The target is the DUF3562 domain-containing protein from Amycolatopsis.

Target sequence: MTHHPDMDELATKGEDESFEALASRLIDEYGTERRDDVEAAVAAERRRLDEAEVRSFLPVLVERAVRDRLEQA

Starting minibinder: SIMKQILEAAKELAKTLKESGNEFLIKVAEEYEKKPKDLKVLDALGYTHNYYVDGHYEKAEEMAKLILEELKR

Backbone model:
């Protein structure tokens, strides 16, 4: 599946774009005063979940985990 | 477990793609429904979904077309 060169390149760009979009959406939702908290949480959850068996699910899993962290404040 | 979270999330991702109105995104969701625990199919579902929800509709369709062609092989 992911061994096709064109798909590998597109998948790579999609992952990075997804995390950038995720951070932007969360900052818009939680407020710019929470920007540092959002960015730190996204980075932390990306590291924690990096071993997921299905890499393309990282943005969804990270978003869920970040929202849980931010709502605990 | 992370895999359990992926399997549960996949149902929601597929529903989102089926509601998209795009024939290629819908077909990716349908391929997922045929093999809902196949890691390659799950990976395809995630990449397609991520572009779509981030508003990158042309990239989502491009990814979907590439994935569907790969699944024919």
């Amino acid at each position: 599946m992911t061994h096709h060169p064109d798909m590998d390149e597109l998948a790579t760009k999609g992952e990075d774009e997804s995390f950038e979009a995720l951070a932007s959406r969360l900052i818009d939702e939680y407020g710019t005063e929470r920007r540092d908290d959002v960015e730190a949480a996204v980075a932390a959850e990306r590291r924690r979940l990096d071993e997921a068996e299905v890499r393309s699910f990282l943005p969804v899993l990270v978003e869920r985990a970040v929202r849980d962290r931010l709502e605990q404040a | 477990s992370i895999m359990k979270q992926i399997l549960e999330a996949a149902k929601e991702l597929a529903k989102t793609l089926k509601e998209s109105g795009n024939e290629f995104l819908i077909k990716v969701a349908e391929e997922y429904e045929k093999k809902p625990k196949d890691l390659k199919v799950l990976d395809a579902l995630g990449y397609t979904h991520n572009y779509y929800v981030d508003g990158h509709y042309e990239k989502a369709e491009e990814m979907a077309k590439l994935i569907l062609e790969e699944l024919k092989r």

All structures and binding outcomes here are computed predictions, and none has been measured experimentally.

Trial 1 is p.Ile6Met/p.Tyr51Asn. In binder helix 1, Ile6 rests against target Val54, Phe57 and Leu61; in helix 3, Tyr51 touches target Leu10 and Gly14 and hydrogen-bonds to their backbone. Computed binding goes down from the starting baseline. Met6 loses target Leu61 and Asn51 has no stable partner, so poorer packing at either site may contribute.

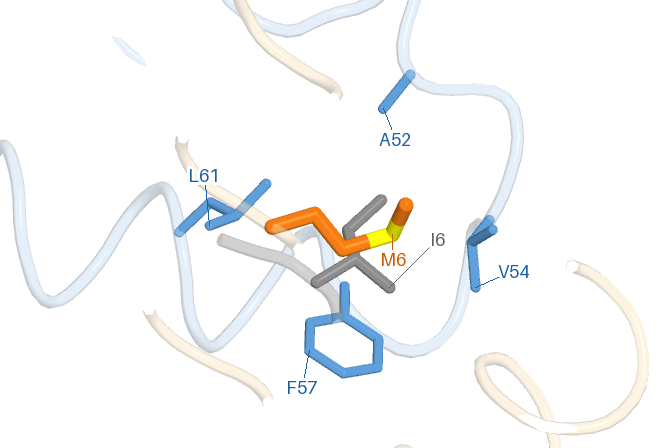
Binder p.Ile6Met, old side chain gray and new orange, with target Val54, Phe57 and Leu61 in blue. These views use one predicted model apiece and draw its polar contacts as dashes; the discussion ignores those that don't recur across predictions.

Trial 2 makes p.Ile6Met alone, at the same hydrophobic patch. It is predicted to be deleterious. Methionine keeps target Val54 and Phe57 but again misses Leu61, suggesting that a flexible chain fits less well than branched isoleucine.

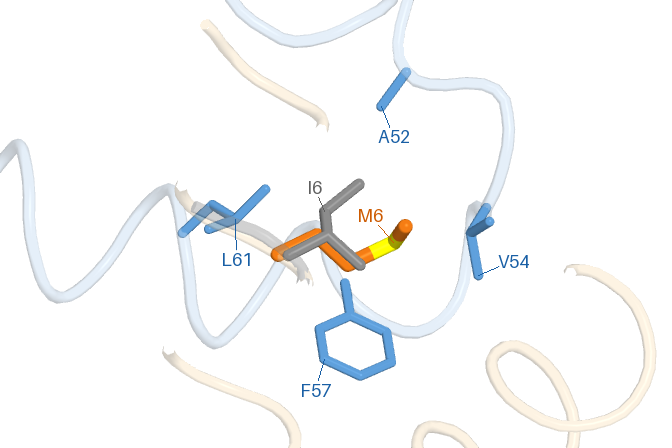
Binder p.Ile6Met beside target Ala52, Val54, Phe57 and Leu61.

Trial 3, p.Glu12Leu/p.Asp54Arg, replaces two binder acids. Glu12 forms a salt bridge with target Arg64, while Asp54 pairs with target Arg25, hydrogen-bonds to Ser18 and touches Ala21. Predicted binding is essentially unchanged, and the baseline stays. The leucine hardly reaches Arg64; the arginine keeps Ser18 and Ala21 and pairs with target Glu17, possibly compensating for the lost bridges.

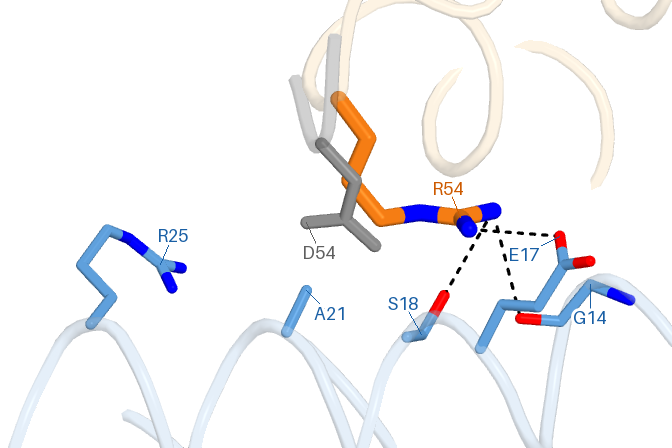
Binder p.Asp54Arg with target Glu17, Ser18, Ala21 and Arg25.

Trial 4 is p.Val41Arg/p.Leu42Ala, in helix 3. Binder Val41 has no lasting target contact, whereas Leu42 lies against target Val54 and Phe57. The pair comes out behind in the prediction. Arg41 also finds no partner, and Ala42 only grazes the target. Lost hydrophobic bulk is the likely cause, though neither mutation is tested alone.

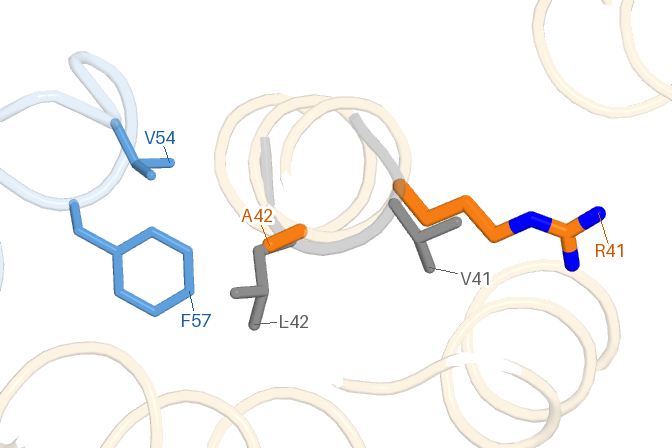
Binder p.Val41Arg/p.Leu42Ala with target Val54 and Phe57.

Trial 5 is p.Asp54Leu/p.Ile67Phe. Binder Asp54 engages target Ser18, Ala21 and Arg25, and Ile67, in helix 4, just brushes target Met7. Predicted binding is improved, making this the baseline. Leu54 lies along target Glu17 and Ser18, Phe67 settles against Met7, and binder His56 gains a hydrogen bond to Glu17. Added packing may outweigh the lost salt bridge, but the credit cannot be divided.

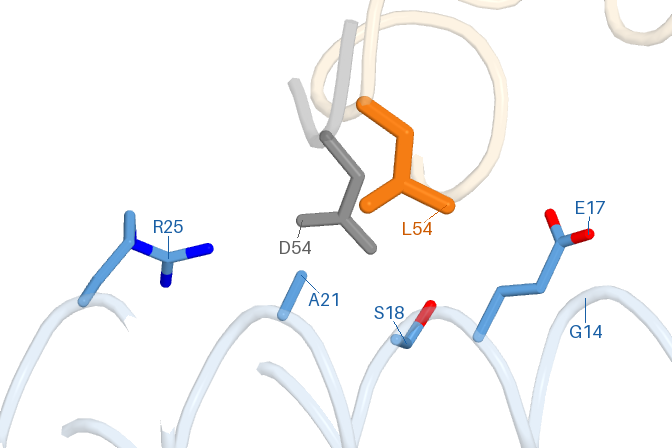
Binder p.Asp54Leu near target Glu17, Ser18, Ala21 and Arg25.

Trial 6 introduces p.Ala9His/p.Tyr51Phe. Binder Ala9 touches target Phe57, and Tyr51 hydrogen-bonds to the backbone of target Leu10 and Gly14. The combination is predicted to be neutral and is not kept. His9 adds target Val60, while Phe51 retains the packing without the hydrogen bonds. The ring may matter more than its hydroxyl, unless the histidine masks a loss.

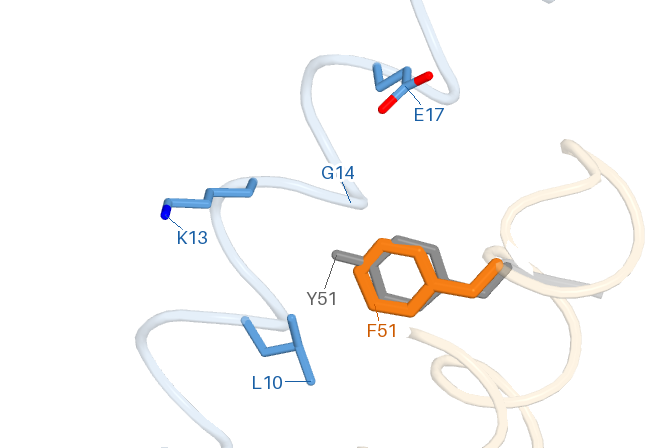
Binder p.Tyr51Phe with target Leu10, Lys13, Gly14 and Glu17.

Trial 7 is p.Ile6Gln/p.Asn50His. Binder Ile6 occupies the patch around target Phe57, and Asn50 hydrogen-bonds to the backbone of target Ser56. Computed binding goes down sharply. Gln6 keeps the patch contacts and bonds to the target's Val54 backbone, His50 turns to target Gly14 and Ser18, and binder Asp43 loses its backbone bond to Ser56. Placing an amide among hydrophobic groups, loosening the Ser56 network, or both could be responsible.

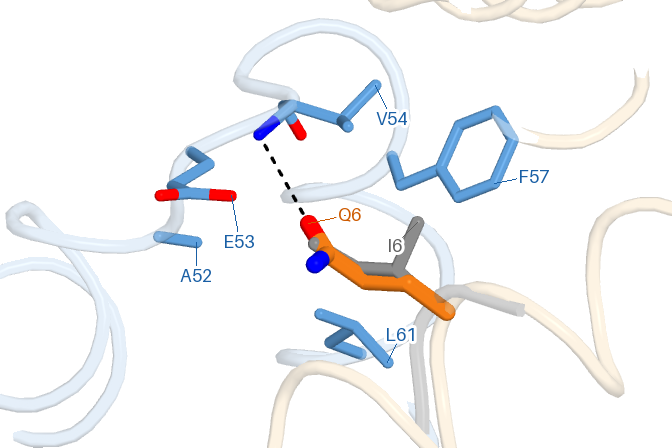
Binder p.Ile6Gln among target Val54, Phe57 and Leu61.

Trial 8, p.Glu12Ile, replaces the binder's salt-bridge partner for target Arg64. It comes out level in the prediction, so the baseline stands. Ile12 scarcely meets Arg64, which suggests that the bridge contributes little.

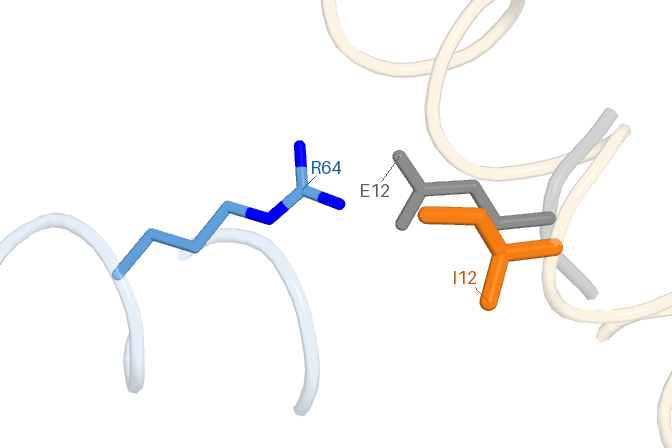
Binder p.Glu12Ile beside target Arg64.

Trial 9 is p.Leu13Phe, at a helix 1 position touching target Phe57. The mutation is computed to be favorable and joins the baseline. Phe13 spans target Phe57 and Val60, and binder Gln5 picks up target Leu61 and Arg64, although the binder's Glu12 bridge and Ile2 packing lapse. The larger ring probably covers the hydrophobic surface more fully.

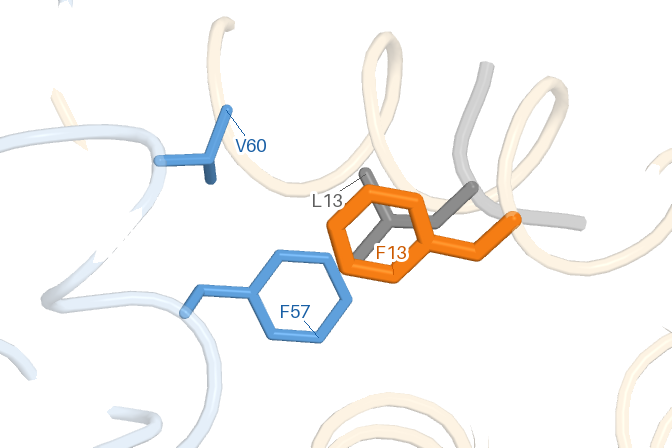
Binder p.Leu13Phe with target Phe57 and Val60.

Trial 10 is p.Ile2Trp/p.Ala9Arg. Binder Ile2 now only skims target Leu49, Ala52 and Leu61, while Ala9 sits against target Phe57. Predicted binding is reduced. Trp2 reaches target Glu53 and Leu61, but Arg9 trades Phe57 for target Val60, and binder Leu42 loses target Val54 and Phe57. The added bulk may disturb the central packing.

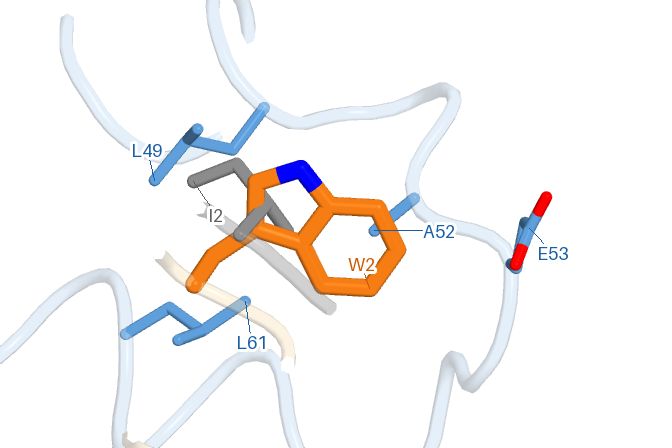
Binder p.Ile2Trp near target Leu49, Ala52, Glu53 and Leu61.

Trial 11 makes p.Leu54Tyr/p.Glu62Lys. Binder Leu54 contacts target Glu17 and Ser18; Glu62, in helix 4, contacts target Leu10. This pair is computed to be unfavorable. Lys62 keeps Leu10, but Tyr54 exchanges Glu17 for target Ala21, and binder His56 loses its hydrogen bond. A weaker hold on Glu17 is plausible, although the charge reversal could also matter.

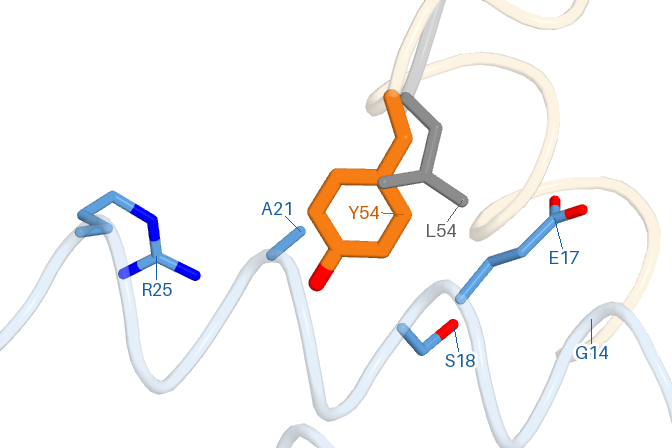
Binder p.Leu54Tyr with target Glu17, Ser18, Ala21 and Arg25.

Trial 12, p.Ile6Tyr, returns to the isoleucine facing target Val54, Phe57 and Leu61. It comes out far behind in the prediction. Tyr6 keeps those neighbors and hydrogen-bonds to the backbone of target Glu53, which binder Met3 no longer touches. The contacts hardly explain so large a drop; the ring may be too bulky.

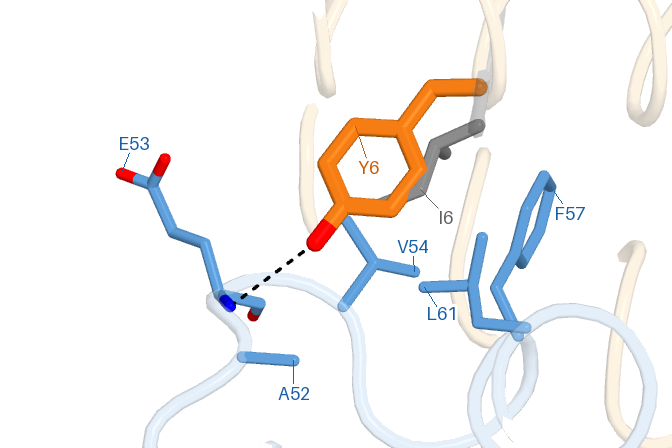
Binder p.Ile6Tyr among target Glu53, Val54, Phe57 and Leu61.

Trial 13 is p.Glu62Ile, where the binder's glutamate leans on target Leu10. Computed binding holds about steady, and the mutation is left out. Isoleucine makes only glancing contact with Leu10, so this position seems peripheral.

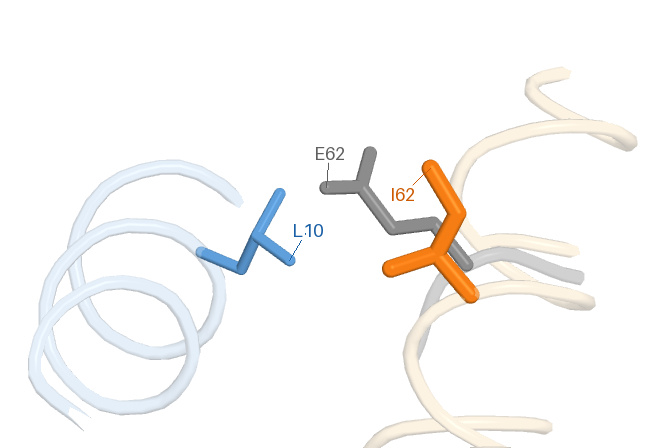
Binder p.Glu62Ile beside target Leu10.

Trial 14 is p.Asp43His. Binder Asp43, in helix 3, touches target Val54 and hydrogen-bonds to the target's Met1 backbone and Ser56 backbone and side chain. The change is predicted to be deleterious. His43 touches Met1 and Val54 and bonds to the backbone of target Arg55, but holds Ser56 only through its own backbone. The new contacts apparently fail to repay those lost.

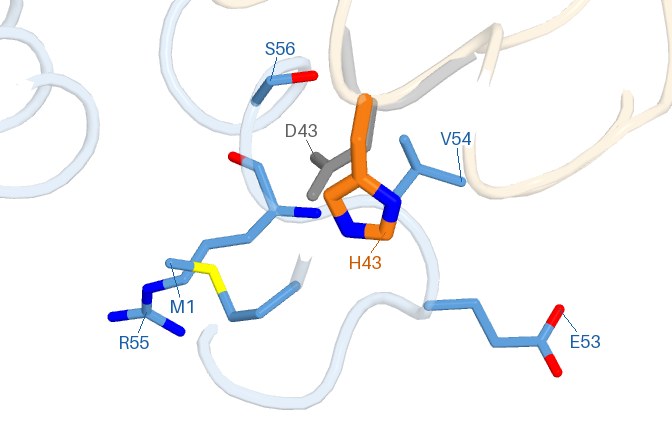
Binder p.Asp43His with target Met1, Val54, Arg55 and Ser56.

Trial 15, p.Asp43Leu/p.Tyr47Phe, changes that same Ser56-bonded aspartate along with binder Tyr47, which touches target Ala11 and Ser56. Predicted binding is about the same, and the baseline remains. Leu43 also gives up the side-chain hydrogen bonds but nestles against target Met1, Val54 and Arg55, while Phe47 adds Met1. Nonpolar packing from the pair may substitute for polar bonding.

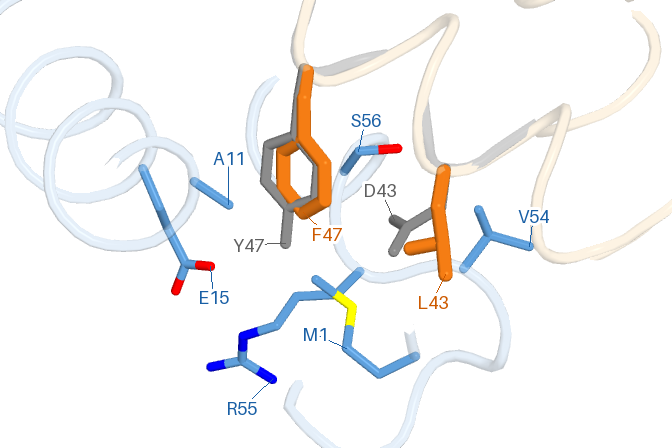
Binder p.Asp43Leu/p.Tyr47Phe with target Met1, Ala11, Val54, Arg55 and Ser56.

Trial 16 is p.Lys59Asp/p.Met63Tyr, in helix 4. Binder Lys59 touches target Leu10 and pairs with Glu17; binder Met63 contacts target Met7, Leu10 and Ala11. Computed binding goes up, and both mutations enter the baseline. Asp59 forms a salt bridge with target Lys13 despite lying near the like-charged Glu17, and Tyr63 covers Met7 and Leu10. The gain could come from the new charge pair, the aromatic packing or both.

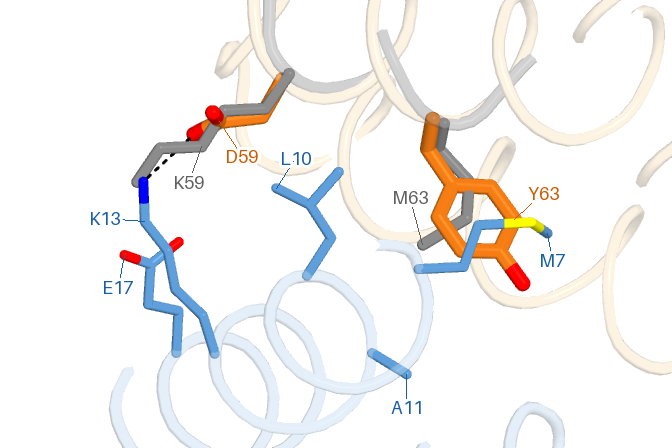
Binder p.Lys59Asp/p.Met63Tyr with target Met7, Leu10, Ala11, Lys13 and Glu17.

The best design overall carries p.Leu13Phe/p.Asp54Leu/p.Lys59Asp/p.Met63Tyr/p.Ile67Phe. It comes out far ahead of the start in the prediction, with a confidently modelled interface.

Final sequence: SIMKQILEAAKEFAKTLKESGNEFLIKVAEEYEKKPKDLKVLDALGYTHNYYVLGHYEDAEEYAKLFLEELKR

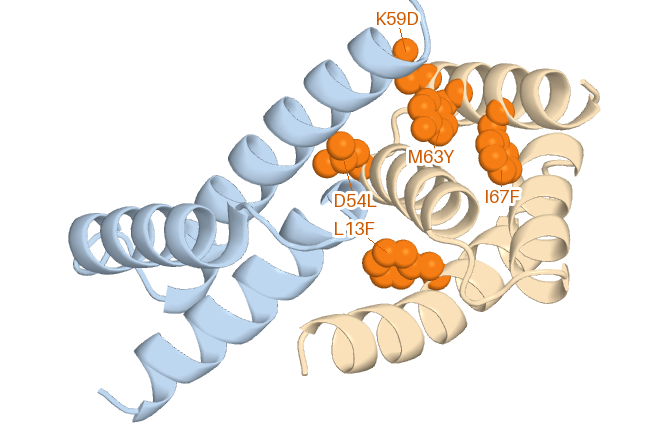
The final complex, target pale blue and binder pale orange, with side chains that differ from the start as orange spheres.

The predictions favor closely fitted hydrophobic coverage of two target surfaces. Against target Val54, Phe57, Val60 and Leu61, they prefer binder Ile6, an aromatic Phe13 and, on paired evidence, Leu42. Against target Met7, Leu10 and Gly14, they favor rings at binder positions 51, 63 and 67, with Leu54 nearby and Asp59 facing target Lys13, although all of these were varied only in pairs. Between the surfaces, binder Asp43 and Asn50 hydrogen-bond to target Ser56; leucine at 43 is tolerated alongside Phe47.

The predictions argue against methionine or tyrosine at binder position 6 and histidine at 43. They also disfavor the combinations that shrink binder Leu42 or Tyr51, enlarge positions 2 and 9, pair Gln6 with His50, or pair Tyr54 with Lys62. Hydrophobic replacements at binder positions 12 and 62 bring no computed gain, so nonpolar surface appears useful only where it fits against the target.